The target is a bacterial type II toxin-antitoxin system toxin of the RelE/ParE family.

Target sequence: MKTSYKIIYKNEAKKFLKINKIYGLKFLIVFEEISKDYSTVRNYDIKKVNKDKYIKNDYTYRLRIGGYRAIFELQDEIKIIAVIKIGTRGDIYNE

Starting antibody Fv, with heavy (H:) and light (L:) chains each numbered sequentially: VH: QVQLVQSGAEVKKPGASVKVSCKAFGYQFSNYLIHWVRQAPGQGLEWVGWILSSSGFRNYAQKFQGRVTMTRDTSISTAYMELSRLRSDDTAVYYCARAHFDSDYIDIWGQGTMVTVSS VL: DIQMTQSPSSVSASVGDRVTIACRASESVDNELNWYQQRPGKAPQLLIYAVSNLHSGVPSRFSGSGSGTDFTLTINSLQPEDFATYYCQQLNISHGTFGGGTKLEIK

Computed backbone of the complex, before any changes:
Amino acid sequence: MKTSYKIIYKNEAKKFLKINKIYGLKFLIVFEEISKDYSTVRNYDIKKVNKDKYIKNDYTYRLRIGGYRAIFELQDEIKIIAVIKIGTRGDIYNE
Amino acid sequence: QVQLVQSGAEVKKPGASVKVSCKAFGYQFSNYLIHWVRQAPGQGLEWVGWILSSSGFRNYAQKFQGRVTMTRDTSISTAYMELSRLRSDDTAVYYCARAHFDSDYIDIWGQGTMVTVSS
Amino acid sequence: DIQMTQSPSSVSASVGDRVTIACRASESVDNELNWYQQRPGKAPQLLIYAVSNLHSGVPSRFSGSGSGTDFTLTINSLQPEDFATYYCQQLNISHGTFGGGTKLEIK
Repeated sequence: MKTSYKIIYKNEAKKFLKINKIYGLKFLIVFEEISKDYSTVRNYDIKKVNKDKYIKNDYTYRLRIGGYRAIFELQDEIKIIAVIKIGTRGDIYNE
Repeated sequence: QVQLVQSGAEVKKPGASVKVSCKAFGYQFSNYLIHWVRQAPGQGLEWVGWILSSSGFRNYAQKFQGRVTMTRDTSISTAYMELSRLRSDDTAVYYCARAHFDSDYIDIWGQGTMVTVSS
Repeated sequence: DIQMTQSPSSVSASVGDRVTIACRASESVDNELNWYQQRPGKAPQLLIYAVSNLHSGVPSRFSGSGSGTDFTLTINSLQPEDFATYYCQQLNISHGTFGGGTKLEIK
């Protein structure tokens, strides 16, 4: 049985998807694939984001494609992946 | 050794279809795009499109919309390109090529498959 | 679609010469501009990706530069094995377009 999730894009992620059509499409393709079969995360550069004063939970991850990152939360009990924001390293980490 | 090995040369009549295969060796097939690029005799390179090996999502150059179908079989690490309603100006060497999803460049090319369309 | 214009279409040069090949895009592109070398009868091979990064095993006499719509491949001190056809390519997830090619011939 493949583990599947529903994808939700939050407002900041939606803004990126509208503005950057090329990388937006890349993130959409990857999240669609992951949502249908979560085991496909092994094909991509995904890392857990450590807790700090801006990340207050233990279920936040980062997907990297080129110079851009998507921050997402994995809510496994309700089978939801929430994509919080997408941007450059500086945009994501206030650098 | 990473390589792409393509099916042999084809001779076709106008109106027919051709299906070229591209078998991948030495890497995880599902992690990459497979591009198809053709080259008419004495001419430059022409992009046909790509398929994402993992999901089967595909994108074709406008010129080939409606005539090309790209598929893959992940169980045998093989991509396919089928071109229908062949014309004499479809005579070309057809290459499959591997591309990084992250950086959008082609790093490995197949040996090419000559497709000749003649009446 | 983005159009890629290469110039010159051919160039004649001697071993040891410096050669510059230009590639112009019909609209501004990201840094996803690649260069390929194709020897007669062979498949193309990657030389340079993302404008200026040399692919593994490519000699340092090759370099790439440019931004916006204007890009350049430079070969310093030509060697006999460099006589080939060179293609630029704009590639992204939506489209891929090659330039028309530049044939580099021995003088």

Structures and effects alike are computed here: a prediction, not an assay, decides each outcome.

## Mutant 1: H:Ser30 and H:Asn31

Modelled with the target, the mutant taking H:serine 30 to leucine and H:asparagine 31 to arginine seems a stronger binder than the start. H:Leu30 rests against target Asn43, which the serine only grazes. H:Arg31 keeps the asparagine's contact with Asn43, hydrogen bonds to its backbone and reaches target Tyr44. Elsewhere, H:Ser54 gains a hydrogen bond to target Asn43, H:Asp102 gains a backbone hydrogen bond to target Tyr23, and H:Phe101 trades target Ile29 for Ile65. Longer side chains probably help, though neither mutation can take sole credit. This becomes the parent.

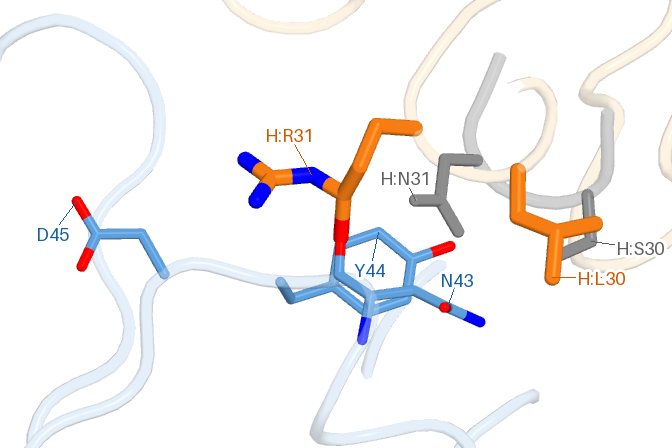
H:serine 30 to leucine and H:asparagine 31 to arginine, with old side chains gray, new ones orange, and target Asn43, Tyr44 and Asp45 blue. Only one of the repeated predictions is pictured each time, with dashes for its possible hydrogen bonds; the text follows the consensus of the predictions, so the two can differ.

## Mutant 2: H:Asp102 and L:Asn92

With H:aspartate 102 to isoleucine and L:asparagine 92 to phenylalanine, the binder is predicted to fall far short of the parent. In the parent, H:Asp102 makes its backbone hydrogen bond to target Tyr23, and L:Asn92 lies against target Ile22. The mutant cannot be placed reliably, so its contacts cannot tell us which hydrophobic replacement does the damage.

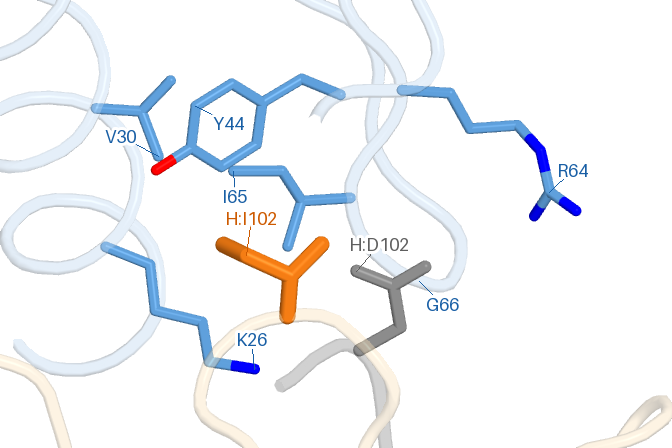
H:aspartate 102 to isoleucine, with target Lys26, Tyr44 and Ile65.

## Mutant 3: H:Phe57 and H:Phe101

Mutating H:phenylalanine 57 to glutamate and H:phenylalanine 101 to leucine greatly weakens predicted affinity. The parent's H:Phe57 covers target Ile29, while H:Phe101 sits among target Lys26, Val30 and Ile65, with a backbone hydrogen bond to Lys26. No dependable complex emerges. Leucine may underfill that site, and glutamate may be unwelcome near target Ile29 and Glu32.

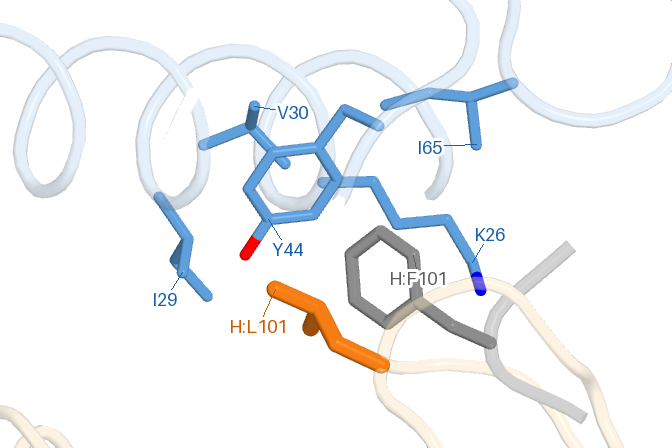
H:phenylalanine 101 to leucine, with target Lys26, Val30 and Ile65.

## Mutant 4: H:Arg31

The modelled complex suggests that H:arginine 31 to glycine loosens binding relative to the parent. Glycine only skims target Asn43, giving up the hydrogen bond to its backbone and the contact with Tyr44. H:Leu30 and H:Ser54 also lose interactions with Asn43, and new ones, including a hydrogen bond from H:Ser54 to target Tyr44, do not compensate. This single mutation shows that the arginine matters, perhaps partly by steadying its neighbours.

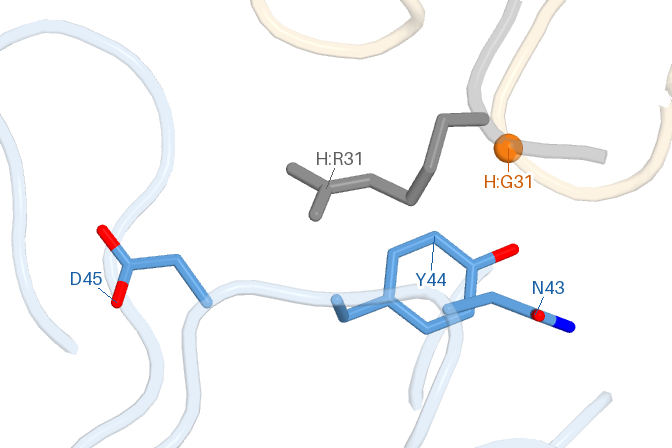
H:arginine 31 to glycine, with target Asn43, Tyr44 and Asp45.

## Mutant 5: H:Leu30 and H:Ser54

The mutant combining H:leucine 30 to valine with H:serine 54 to arginine is modelled as a far weaker binder. In the parent, H:Leu30 leans on target Asn43, and H:Ser54 hydrogen bonds to target Glu33 and Asn43. The new binding geometry is uncertain. Arginine might look a natural partner for Glu33, but it is plausibly too large for the serine's place.

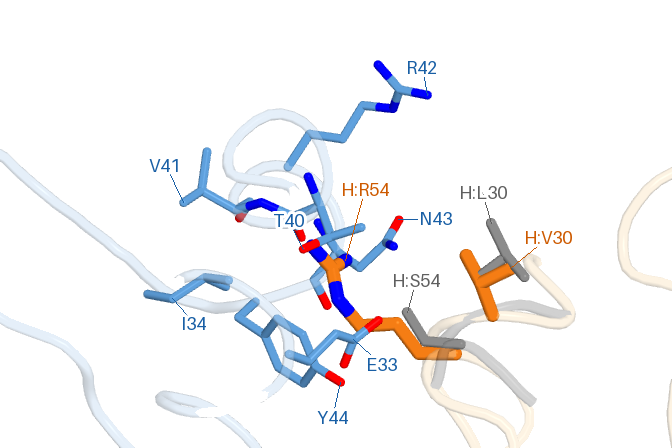
H:leucine 30 to valine and H:serine 54 to arginine, laid onto the parent's pose, with target Glu33, Asn43 and Tyr44.

## Mutant 6: H:Phe57 and L:His95

With H:phenylalanine 57 to arginine and L:histidine 95 to serine, the binder is predicted to outperform the parent. H:Arg57 preserves the contact with target Ile29 and adds a salt bridge to Glu32, as suits a long aliphatic stem with a charged tip. Neither residue at L:95 engages the target consistently. H:Arg31 now hydrogen bonds to the backbone of target Arg42, H:Asp102 meets target Ile65, and L:Ile93 leaves target Ile22. The salt bridge is the likeliest explanation, though it is not tested alone. Both mutations pass into the new parent.

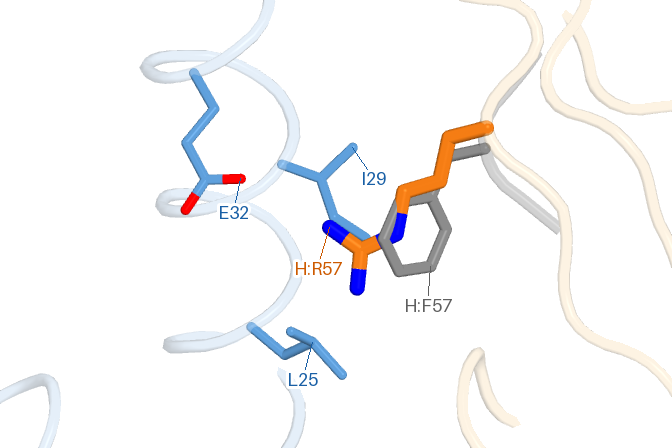
H:phenylalanine 57 to arginine, with target Leu25, Ile29 and Glu32.

## Mutant 7: H:Leu30 and L:Ile93

Changing H:leucine 30 to alanine and L:isoleucine 93 to phenylalanine sharply lowers computed affinity. The parent sets H:Leu30 against target Asn43 and L:Ile93 against target Leu25 and Lys26. The mutant has no trustworthy placement, and either lost reach at H:30 or added bulk at L:93 could be responsible.

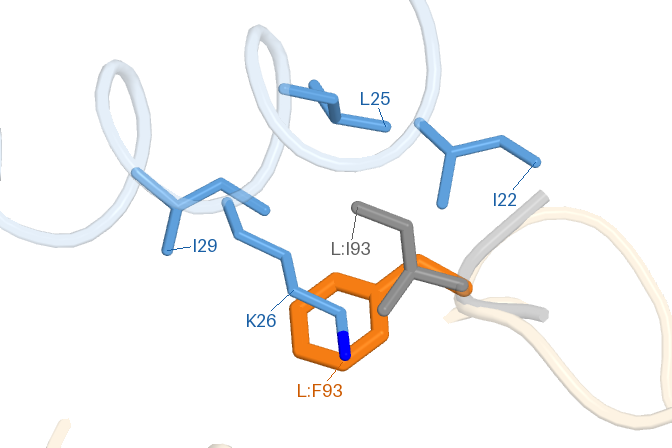
L:isoleucine 93 to phenylalanine, with target Ile22, Leu25, Lys26 and Ile29.

## Mutant 8: L:Ile93

Modelling suggests that L:isoleucine 93 to phenylalanine alone loosens binding severely. In place of the isoleucine's fit against target Leu25 and Lys26, we again get an unresolved complex. The phenylalanine is thus sufficient for the loss, perhaps because a rigid ring fits this helical surface poorly. The effect of alanine at H:30 remains unknown.

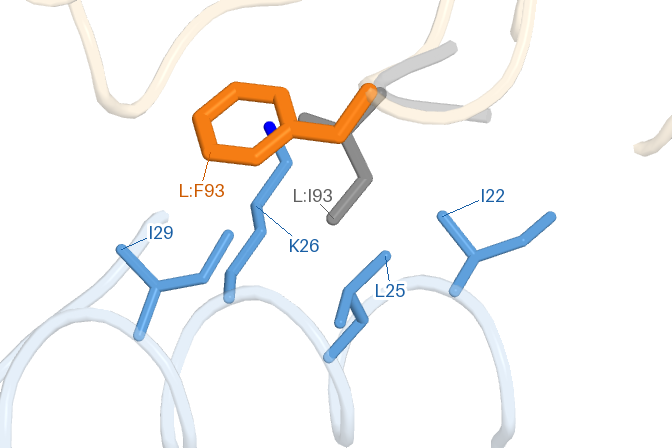
L:isoleucine 93 to phenylalanine, beside target Ile22, Leu25, Lys26 and Ile29.

## Mutant 9: H:Ser55 and H:Arg57

The mutant carrying H:serine 55 to aspartate and H:arginine 57 to lysine looks a much weaker binder in the model. H:Asp55 still touches target Glu33, but loses the serine's backbone hydrogen bond and brings like charges together. H:Lys57 stays on target Ile29 without bridging to Glu32, so keeping the charge does not preserve the interaction here. H:Ser54 also shifts its hydrogen bond from target Asn43 to Tyr44. Repulsion and the missing bridge probably both contribute.

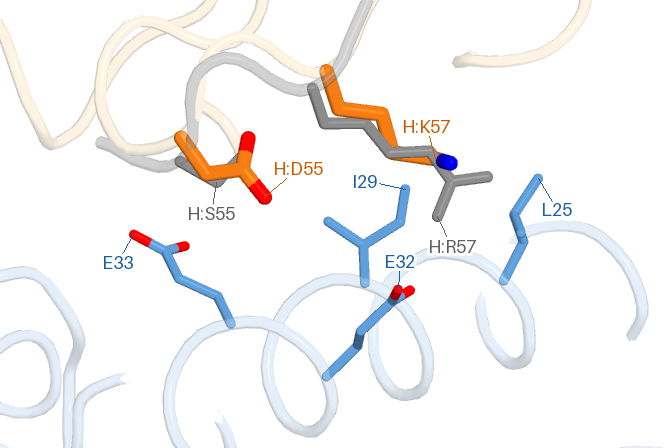
H:serine 55 to aspartate and H:arginine 57 to lysine, with target Ile29, Glu32 and Glu33.

## Mutant 10: H:Ser55 and H:Asp104

With H:serine 55 to glutamate and H:aspartate 104 to isoleucine, the binder is expected to underperform the parent badly. The parent's H:Ser55 has a backbone hydrogen bond to target Glu33, and H:Asp104 forms a salt bridge with target Lys26. The mutant's contacts are too uncertain to read, but isoleucine cannot make that bridge, and glutamate would presumably repel Glu33.

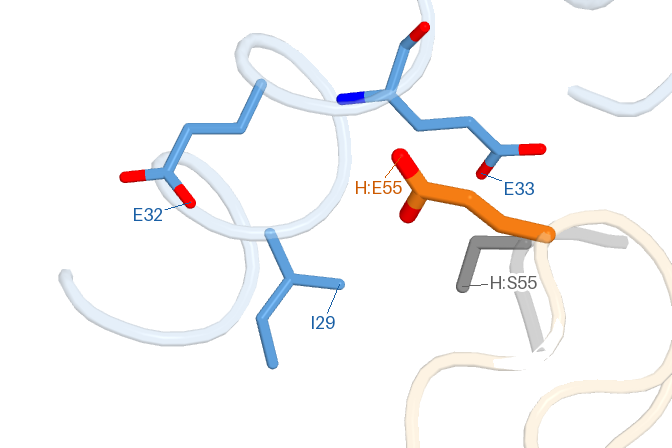
H:serine 55 to glutamate, laid onto the parent's pose, with target Ile29, Glu32 and Glu33.

## Mutant 11: H:Gln28

Mutating H:glutamine 28 to arginine leaves predicted affinity about where it is. The glutamine has no lasting contact with the target, and the arginine merely brushes target Arg42. The position seems too peripheral for this change to matter, and the parent keeps its glutamine.

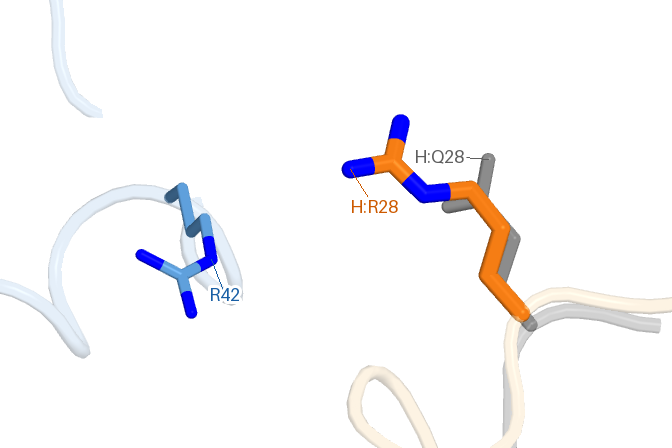
H:glutamine 28 to arginine, with target Arg42.

## Mutant 12: H:Arg31 and H:Ser54

The prediction is that H:arginine 31 to threonine with H:serine 54 to tyrosine greatly loosens binding. In the parent, H:Arg31 reaches the backbone of target Arg42, while H:Ser54 nestles against target Asn43 and Tyr44 and hydrogen bonds to Glu33 and Asn43. The mutant finds no convincing orientation. Threonine may be too short, and tyrosine, like arginine before it, too bulky for H:54.

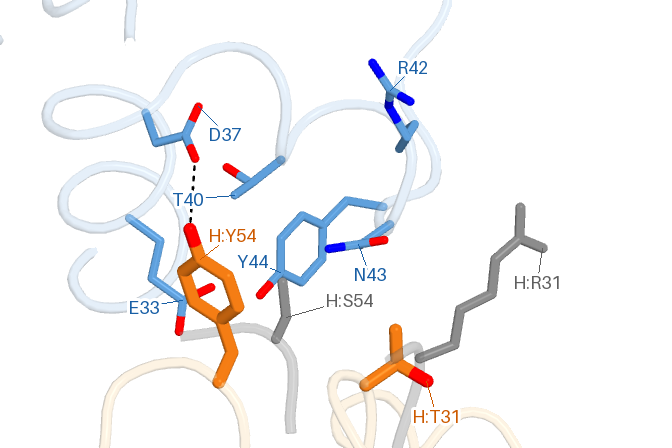
H:arginine 31 to threonine and H:serine 54 to tyrosine, with target Glu33, Arg42, Asn43 and Tyr44.

## Mutant 13: H:Trp50 and H:Ser55

Modelled in complex, the mutant with H:tryptophan 50 to tyrosine and H:serine 55 to tyrosine appears a far weaker binder. The tryptophan's glancing contact with target Ile29 disappears. H:Tyr55 lies across target Glu32 and Glu33, exchanging the backbone hydrogen bond to Glu33 for a hydrogen bond to Glu32, and H:Ser54 again switches its bond from target Asn43 to Tyr44. These contacts do not readily explain so large a loss.

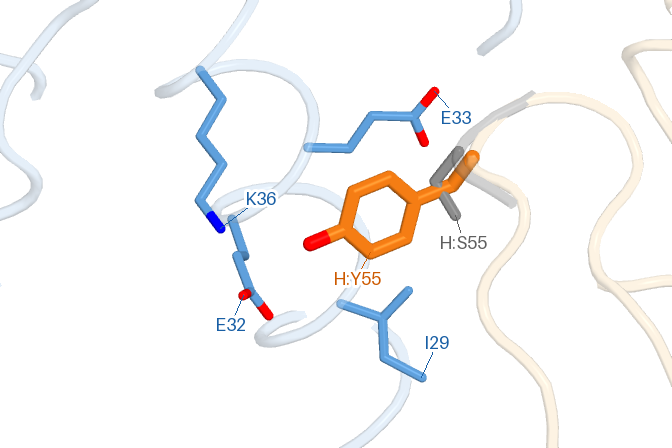
H:serine 55 to tyrosine, with target Glu32, Glu33 and Lys36.

## Mutant 14: H:Asp102 and H:Ser103

With H:aspartate 102 to arginine and H:serine 103 to lysine, the binder is predicted to trail the parent by a wide margin. The parent's H:Asp102 engages target Tyr23 and Ile65, and H:Ser103 just reaches target Lys26. There is no reliable model of the new contacts, but extra positive charge near Lys26 is a plausible liability.

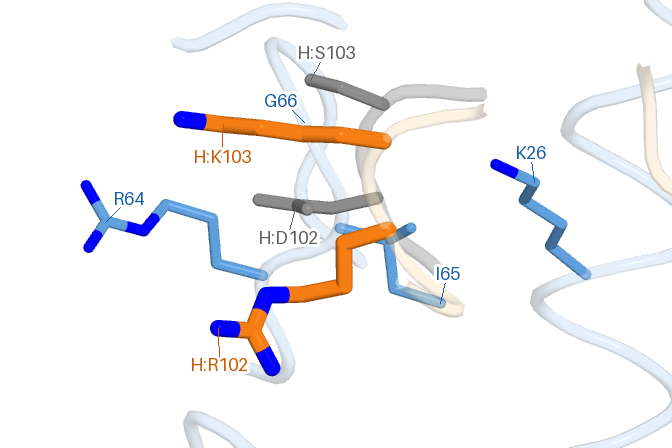
H:aspartate 102 to arginine and H:serine 103 to lysine, with target Lys26, Arg64 and Ile65.

## Mutant 15: L:Glu32

Changing L:glutamate 32 to phenylalanine improves predicted affinity. The glutamate makes only marginal contact with target Ile22, whereas the ring settles against both Ile22 and Tyr23. The gain belongs to this mutation alone, probably because an aromatic side chain covers that largely nonpolar patch better than a carboxylate can. This becomes the parent.

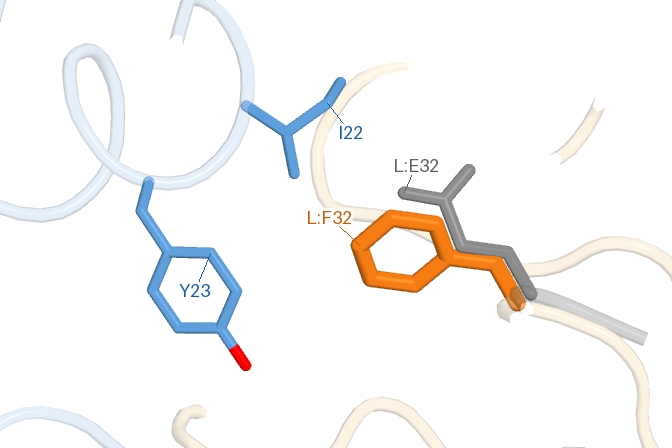
L:glutamate 32 to phenylalanine, with target Ile22 and Tyr23.

## Mutant 16: H:Arg31 and H:Asp102

The modelled complex suggests that H:arginine 31 to leucine with H:aspartate 102 to leucine makes binding much looser than the parent's. H:Leu31 still touches target Asn43 but forfeits the hydrogen bond to the Arg42 backbone, and H:Leu30 and H:Ser54 lose their hold on Asn43. H:Leu102 moves its backbone hydrogen bond from target Tyr23 to Lys26 and lies against Lys26 and Tyr44 as well as Ile65. H:Phe101 also picks up target Ile29 and Tyr44. The extra nonpolar contact apparently cannot repay the lost polar interactions.

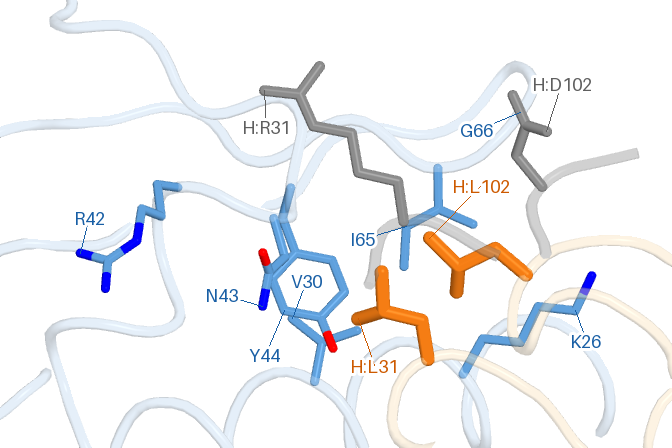
H:arginine 31 to leucine and H:aspartate 102 to leucine, with target Lys26, Arg42, Asn43, Tyr44 and Ile65.

## What the target wants

The best design overall is mutant 15, predicted to bind far better than the start. It carries H:Leu30, H:Arg31, H:Arg57, L:Phe32 and L:Ser95.

Its sequence: VH: QVQLVQSGAEVKKPGASVKVSCKAFGYQFLRYLIHWVRQAPGQGLEWVGWILSSSGRRNYAQKFQGRVTMTRDTSISTAYMELSRLRSDDTAVYYCARAHFDSDYIDIWGQGTMVTVSS VL: DIQMTQSPSSVSASVGDRVTIACRASESVDNFLNWYQQRPGKAPQLLIYAVSNLHSGVPSRFSGSGSGTDFTLTINSLQPEDFATYYCQQLNISSGTFGGGTKLEIK

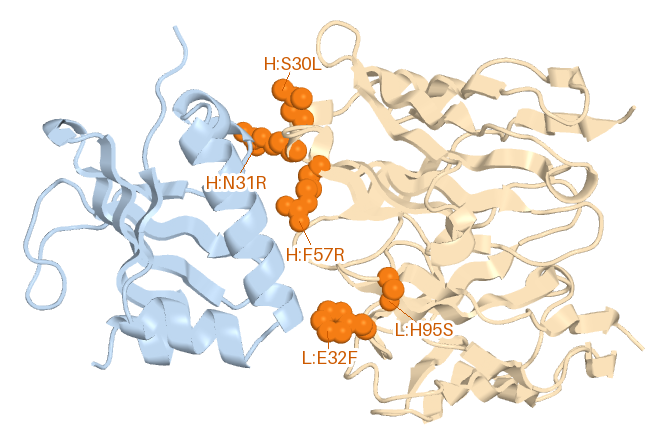
The whole final complex, with the target pale blue, the binder pale orange, and side chains that differ from the start as orange spheres.

Around target Arg42 to Tyr44, the predictions favor arginine at H:31, long enough to hydrogen bond to the backbone, with leucine beside it at H:30. At target Glu32 and Glu33, they favor small, neutral serines at H:54 and H:55, and an arginine at H:57 that crosses target Ile29 to form a salt bridge.

Around target Lys26, the preferred arrangement is an aromatic H:Phe101 reaching Val30 and Ile65, an aspartate at H:102, and H:Asp104 as the lysine's charge partner. The nonpolar helical surface running from target Ile22 suits an aromatic ring at L:32 and a branched aliphatic isoleucine at L:93, with L:Asn92 alongside.

The clearest things to avoid are glycine at H:31 and phenylalanine at L:93, each tested alone. With less certainty, because the mutations come in pairs, the predictions also disfavor bulk at H:54, acidic or bulky residues at H:55, positive charge at H:102 and H:103, and hydrophobic replacements for H:Asp102 or H:Asp104.